Reshaping a minibinder against a bacterial transferase

The target is a bacterial transferase, possibly a single domain of it: MYGVDKFPRMVDYVVPTGVRIADADRVRLGAHLAPGTTVMHEGFVNYNAGTLGASMVEGRISAGVVVGDGSDVGGGASIMGTLSGGGTHVISIGKRCLLGANSGLGISLGDDCVVEAGLYVTAGTRVTMPDSNSVKARELSGSSNLLFRRNSVSGAVEVLARDGQGIALNEDLHAN

The starting binder is: FKSLRELQEYFSEVENEEELKEFLKEFEEYLKNNPLSPEERSMAEDLMIMALKYLKYLRRRRRQ

This is the structural model for those sequences.
């Protein structure tokens, strides 16, 4: 850490009911933690960010990010934040998602999504669809029931439908 | 680069180590030349941590 970090931490002002925080220095004032949330020793939650329900936070929830009920942010995982300044795009993670250990995420997810451990999926990531076509991950932003994984033979980032319902591409999913 | 937002948008499109190194150079110059509010500094920390992890990720992919 360069210099002394003076950003206020949550627990100096409020300790929410039903929440476990392993390291007080890693949850900033202005974070929101819903009852049932556990922030593990490696977990981090920035201001204007947090959980909307019972979630396990072992990775980084960057500023402006909202994580839905029952989601698990794996150890070392990082969710790209959204900076203020007039933008309309906000990264959110829906319900029951799993971000694998050491993964990186730079798009929104709906419900029931999984990102494989050690995988980076940002807006510009080229993702192979089940029909072998390639799209940029931004086109999948906000969709539910997705599994992102690395093809062990080709090394490509793939997306699969977790429930067999097909994959919807997003032209308007990040319009709010 | 005129804002952290522009840097973040650039980062989201990075696909390889060469582009990421360019991003890191521009980000470092931006931080050197622009005073940041506490909120902006906190956001910059998020972005730097993610970028450094992404660099490790991209380097591992090249060795495979």
């Amino acid at each position: 850490m360069y210099g002394v970090d003076k950003f206020p931490r949550m627990v100096d002002y409020v300790v929410p009911t039903g929440v476990r925080i392993a390291d007080a220095d890693r949850v900033r004032l202005g974070a929101h933690l819903a009852p049932g949330t556990t922030v593990m020793h490696e977990g981090f939650v920035n201001y204007n960010a947090g959980t909307l329900g019972a979630s396990m936070v072992e990775g980084r929830i960057s500023a402006g990010v909202v994580v839905g009920d029952g989601s698990d942010v794996g150890g070392g995982a990082s969710i790209m934040g959204t900076l203020s300044g007039g933008g309309t795009h906000v990264i959110s993670i829906g319900k029951r998602c799993l971000l694998g250990a050491n993964s990186g995420l730079g798009i929104s997810l709906g419900d029931d999504c999984v990102v494989e451990a050690g995988l980076y999926v940002t807006a510009g990531t080229r993702v192979t669809m089940p029909d072998s076509n390639s799209v940029k991950a931004r086109e999948l932003s906000g969709s539910s029931n997705l599994l992102f994984r690395r093809n062990s033979v080709s090394g490509a980032v793939e997306v699969l439908a977790r429930d067999g319902q097909g994959i919807a591409l997003n032209e308007d999913l990040h319009a709010n | 680069f005129k804002s952290l937002r522009e840097l973040q948008e650039y980062f989201s499109e990075v696909e390889n180590e060469e582009e990421l190194k360019e991003f890191l150079k521009e980000f470092e110059e931006y931080l050197k030349n622009n005073p940041l509010s506490p909120e902006e500094r906190s956001m910059a920390e998020d972005l730097m941590i993610m970028a450094l992890k992404y660099l490790k990720y991209l380097r591992r992919r090249r060795r495979q």

Every structure and effect described here is computed, and none comes from a binding experiment.

1. The first design makes the changes Y54L and Q64H. Binder Y54, in helix 3, rests against target Y120, while Q64, at the tail, has no stable contact. The design comes out behind the starting binder in the prediction. L54 still meets Y120 and H64 stays free, so the contacts explain little, though leucine may cover the target's ring less well.

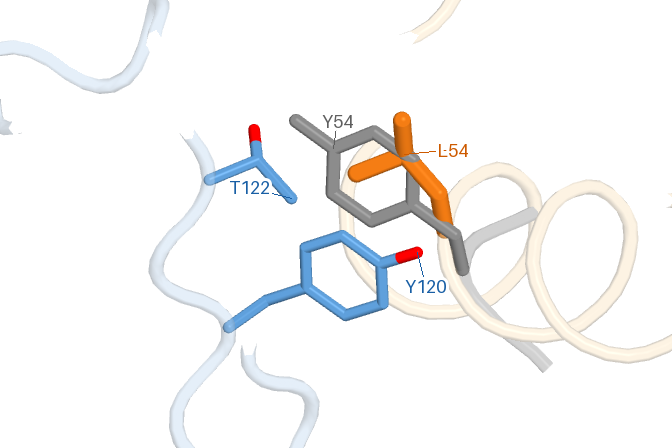
Y54L beside target Y120 and T122, with the old side chain gray, the new one orange and target residues blue. Throughout, dashed lines are the polar contacts of just the one model drawn; a bond that most other predictions lack is treated as absent in the text.

2. Next are D46E and K53L, both in helix 3. Binder D46 forms a salt bridge with target R60, hydrogen-bonds to N46 and the A63 backbone, and touches S62; binder K53 bonds to the target's G76 backbone. Binding is predicted to be weaker. E46 keeps the other partners but loses R60, and L53 only grazes target S78 and Y120. The longer acid may be poorly placed, although the lost lysine bond could also matter.

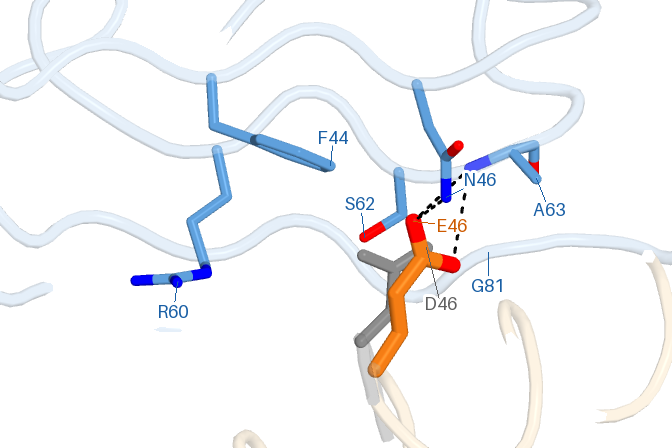
D46E among target N46, R60, S62 and A63.

3. E13R and E45S remove two binder acids: E13 in helix 1 pairs with target K136 and R138, and E45 in helix 3 pairs with target R28 while lying near D5. The pair is predicted to be deleterious. Both residues lose their salt bridges, and R13 brings positive charge to an already positive patch, which is probably unfavorable.

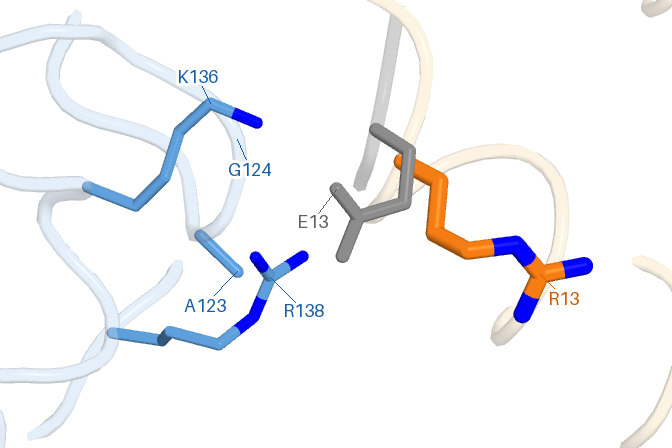
E13R near target K136 and R138.

4. P38L and M43E alter helix 3, where binder P38 touches target F7 and M43 lies against target Y47, A63 and L83. This design is predicted to bind more tightly and becomes the working design. L38 stays on F7, while E43 keeps touching Y47 and L83 and adds hydrogen bonds to Y47 and S84. A carboxylate plausibly suits those hydroxyl groups better than methionine does, but leucine may contribute too.

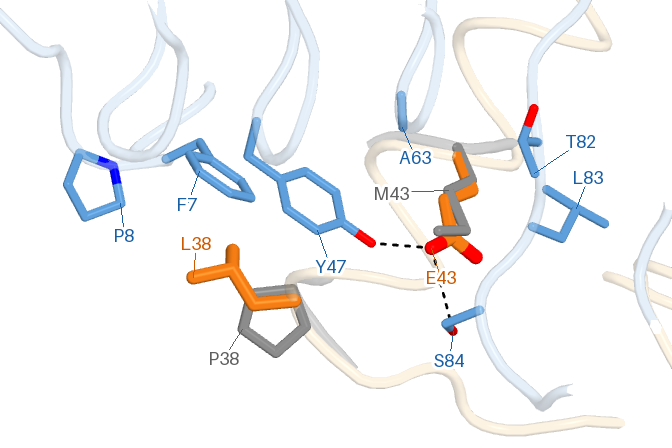
M43E and P38L with target F7, Y47, L83 and S84.

5. Now come E15Q and S42Q. Binder E15, in the loop after helix 1, forms a salt bridge with target R126; S42, in helix 3, touches target F7 and Y47 and bonds to R28 and N46. The result is a better predicted binder, so both changes are carried forward. Q15 trades the salt bridge for a bond to the target's G124 backbone. Q42 keeps the same partners and also lies along R28, and binder R41 now meets F7. Closer packing there or the new backbone bond could explain the gain.

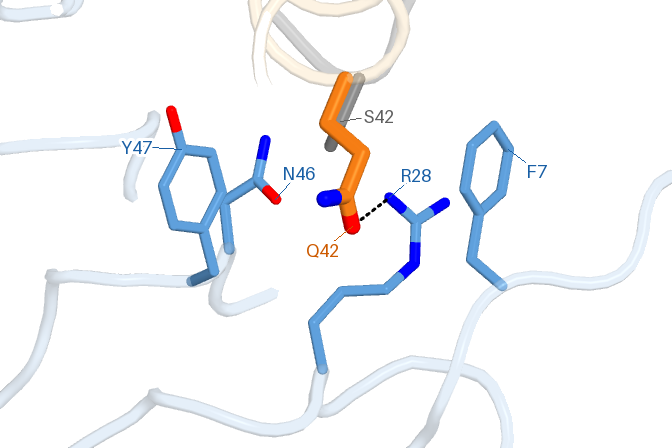
S42Q amid target F7, R28, N46 and Y47.

6. This design tries L4I and Y57M. Binder L4, in helix 1, brushes target L83, and Y57, in helix 3, sits on target L119 and Y120 and bonds to R150. The changes are predicted to be neutral and are not kept. I4 has no lasting contact and M57 retains only Y120. New backbone bonds from binder M50 and Y54 to Y120 may offset the losses.

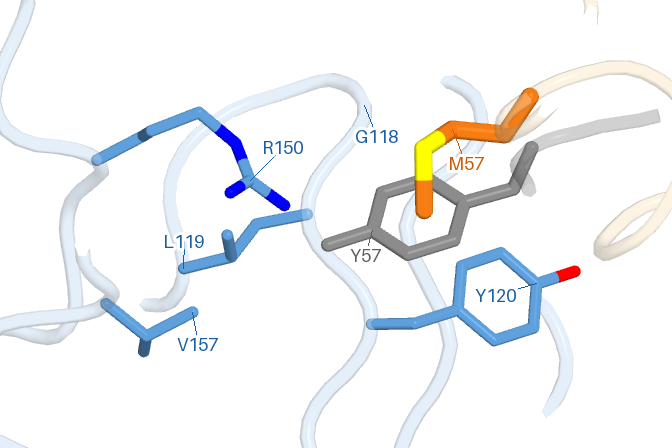
Y57M near target L119, Y120 and R150.

7. F11L and M50F change two hydrophobic binder residues. F11, in helix 1, leans on target M80, and M50, in helix 3, contacts target M80, G104, L105 and Y120. The design comes out ahead in the prediction and takes over as the working design. L11 still meets M80, while F50 extends the old footprint to target S78, I79 and T122. The broad ring probably fills this largely nonpolar patch better, though its effect is not separated from that of L11.

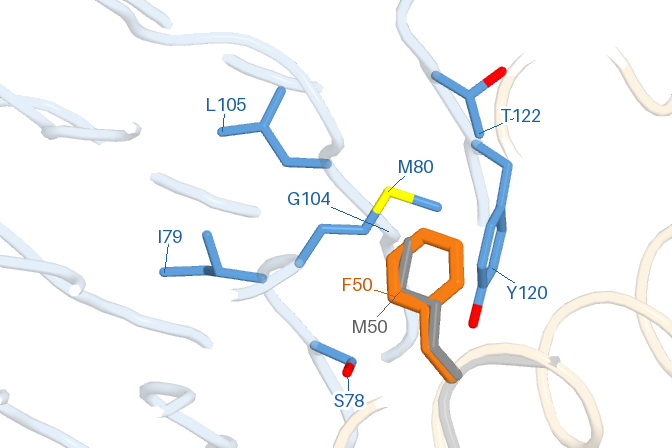
M50F against target S78, I79, M80, L105, Y120 and T122.

8. The next changes are S12A and I49Y. Binder S12, in helix 1, uses its backbone to bond to target T122 and G124, and I49, in helix 3, touches target R60. Predicted binding is about the same, and the working design stands. A12 preserves both bonds, which need no serine hydroxyl. Y49 reaches target S78 as well as R60, with no evident net benefit.

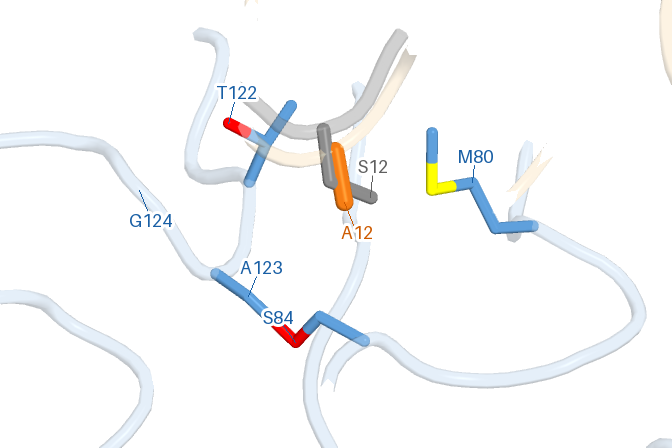
S12A beside target T122 and G124.

9. E13N and E43H replace the binder glutamate that pairs with target K136 and R138 and the one that bonds to target Y47 and S84. This is a poorer predicted binder. N13 manages only a hydrogen bond to R138, while H43 settles against target G81, T82 and L83 without the old bonds. Losing either set of polar contacts could account for the drop.

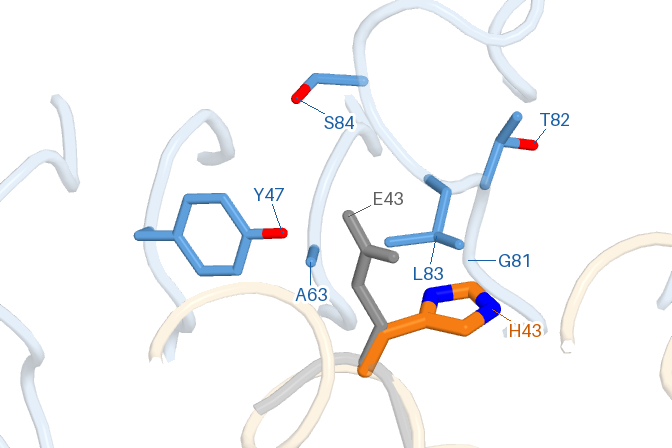
E43H with target Y47, G81, T82, L83 and S84.

10. In R5K and Y57W, the binder residues replaced are R5 of helix 1, bonded to the target's G86 backbone, and Y57, which lies over target G118, L119 and Y120 and bonds to R150. The prediction puts this design behind. K5 merely skims the G86 loop, perhaps lacking arginine's reach. W57 swaps the R150 bond for one to the G118 backbone. Since the design with M57 also lacks the R150 bond yet holds level, that loss is an incomplete explanation.

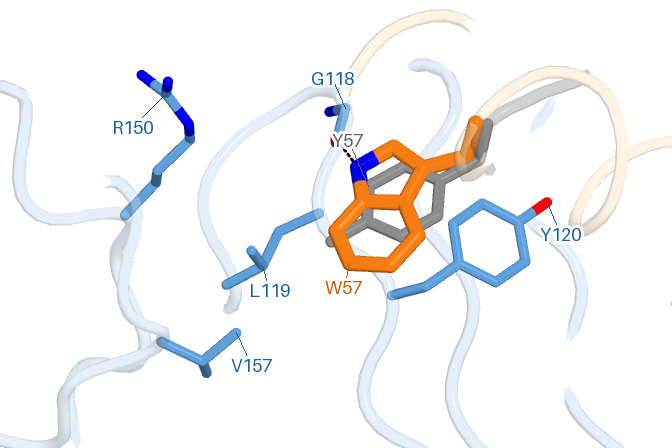
Y57W by target G118, L119, Y120 and R150.

11. Q42A is combined with I49Y. Binder Q42 touches target F7 and Y47, bonds to R28, and reaches N46 through its backbone; binder I49 rests on target R60. The design comes out level in the prediction and is set aside. A42 loses only R28, and Y49 again adds target S78. The R28 bond seems dispensable here, unless other contacts compensate, such as a new bond from binder K53 to target N102.

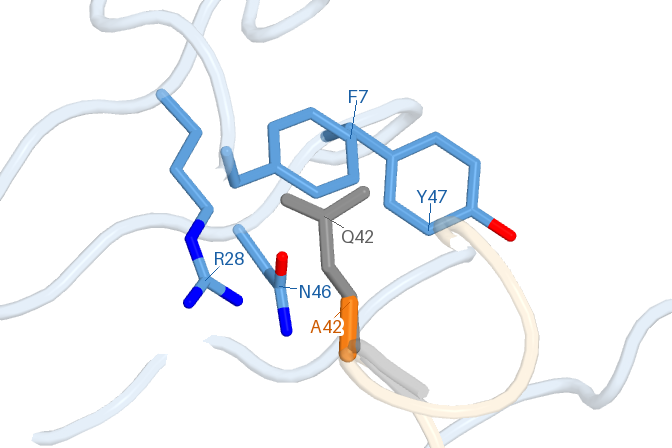
Q42A with target F7, R28, N46 and Y47.

12. E43L and Y54H follow. Binder E43 bonds to target Y47 and S84, and Y54 now touches both target Y120 and T122. Together the changes are predicted to be deleterious. L43 finds nonpolar contact with target A63, G81, T82 and L83 but cannot make the hydrogen bonds, and H54 loses T122. This fits a preference for an acid at binder position 43, although the smaller ring at 54 may share responsibility.

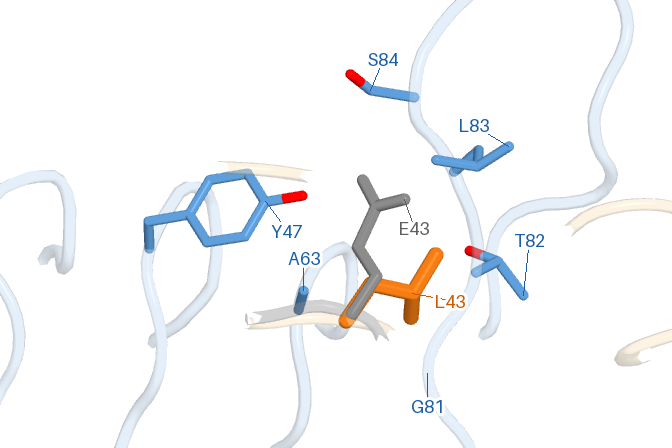
E43L among target Y47, A63, L83 and S84.

13. L38V and F50M shrink two binder side chains. L38 covers target F7 and P8, and F50 spans the patch from target S78, I79 and M80 to G104, L105, Y120 and T122. The design is predicted to bind more weakly. V38 lets go of P8, and M50 of G104, L105 and T122. Less complete hydrophobic packing at either site is the likely cause.

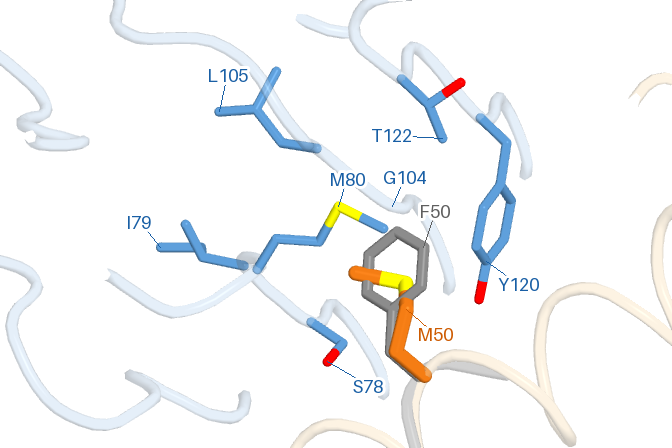
F50M facing target M80, G104, L105, Y120 and T122.

14. Q8S and E43D shorten two polar residues. Binder Q8, in helix 1, touches target M80 and L83 and bonds to the G81 backbone, while E43 bonds to target Y47 and S84. The predicted effect is neutral, leaving the working design as it is. S8 keeps only L83, but D43 preserves the glutamate's hydrogen bonds. At position 43, the carboxylate appears to matter more than side-chain length.

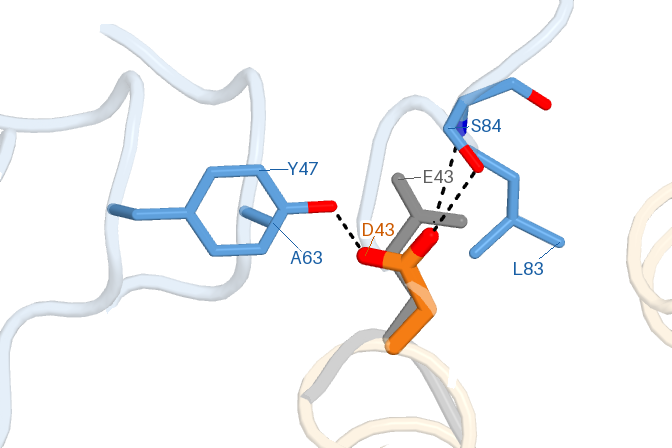
D43 replacing E43 (E43D) beside target Y47, L83 and S84.

15. K53V and Y57V both fall in helix 3. Binder K53 by now only grazes target G76, S78 and Y120, whereas Y57 contacts target G118, L119, Y120 and R150. A poorer predicted binder results. Each valine touches Y120 alone. Methionine at 57 has the same lone contact in a neutral design, so valine's short, branched shape, which also suits helices poorly, may be the problem.

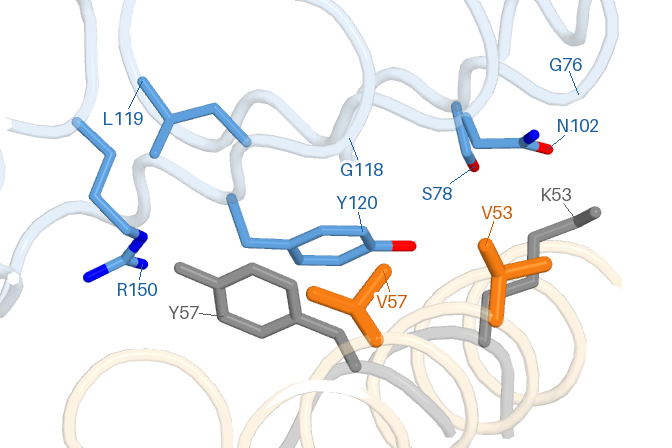
Y57V and K53V near target G76, L119, Y120 and R150.

16. E39V and E40V change neighbors early in helix 3. Binder E39 rests on target Y47, and E40 lightly touches target S84. This design falls behind in the prediction. The valines' own contacts are unchanged and do not explain it, but binder R41 leaves target F7 and Q42 loses its backbone bond to target N46. Adjacent branched residues may unsettle the helix.

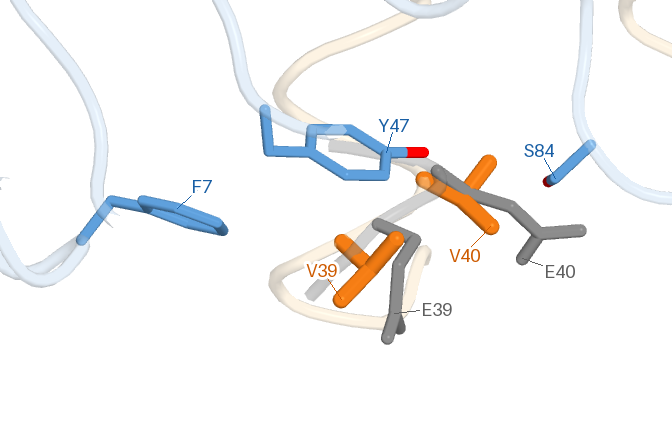
E39V and E40V next to target Y47 and S84.

17. R5L is paired with K53H. Binder R5 bonds to the target's G86 backbone, and K53 lies loosely by target G76, S78 and Y120. Weaker binding is predicted. L5 touches target L83 and G86 but cannot supply the hydrogen bond, and H53 remains as loose as lysine. The missing bond may matter, though the neutral design with S12A loses it too; binder R41 and Q42 also shed contacts here.

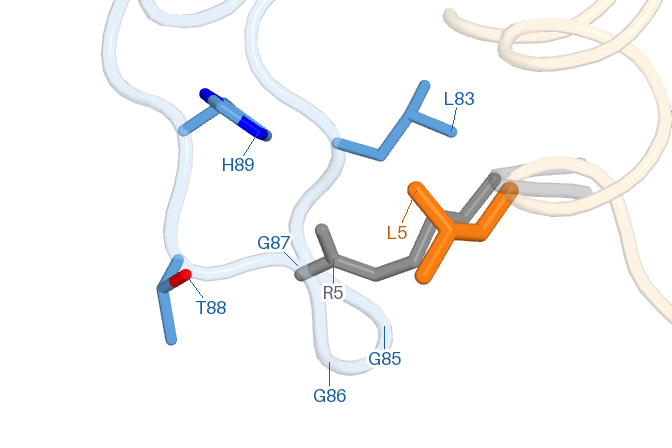
R5L along target L83, G85, G86 and G87.

The best overall is design 7, which carries F11L, E15Q, P38L, S42Q, M43E and M50F. It is predicted to bind far more tightly than the starting binder, with a confidently modelled interface.

Its sequence is: FKSLRELQEYLSEVQNEEELKEFLKEFEEYLKNNPLSLEERQEAEDLMIFALKYLKYLRRRRRQ

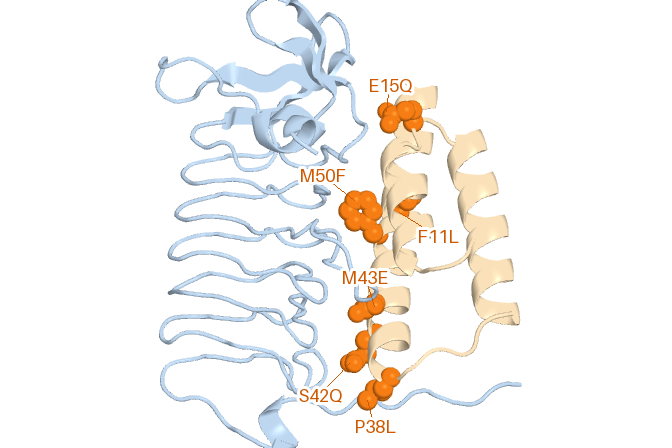
The final complex, with the target pale blue, the binder pale orange and side chains that differ from the start as orange spheres.

For this target, the predictions favor hydrophobic packing surrounded by well-placed acids, mostly supplied by helix 3. Because changes come in pairs, individual preferences remain inferences. The favored binder has phenylalanine at 50 on the target's M80, L105 and Y120 patch, tyrosine at 54 alongside it, and leucine at 38 over target F7 and P8. Tyrosine serves at binder position 57, where methionine appears tolerated.

The predictions also favor glutamate or aspartate at binder position 43 for target Y47 and S84, aspartate at 46 for target R60, and glutamate at 13 for target K136 and R138. Binder E45, facing target R28, and R5, facing G86, look worth keeping, while positions 8, 12, 42 and 49 seem more permissive. They disfavor designs that remove those acids, put positive charge at 13, shrink the side chains at 38, 50 or 54, or place pairs of valines in helix 3.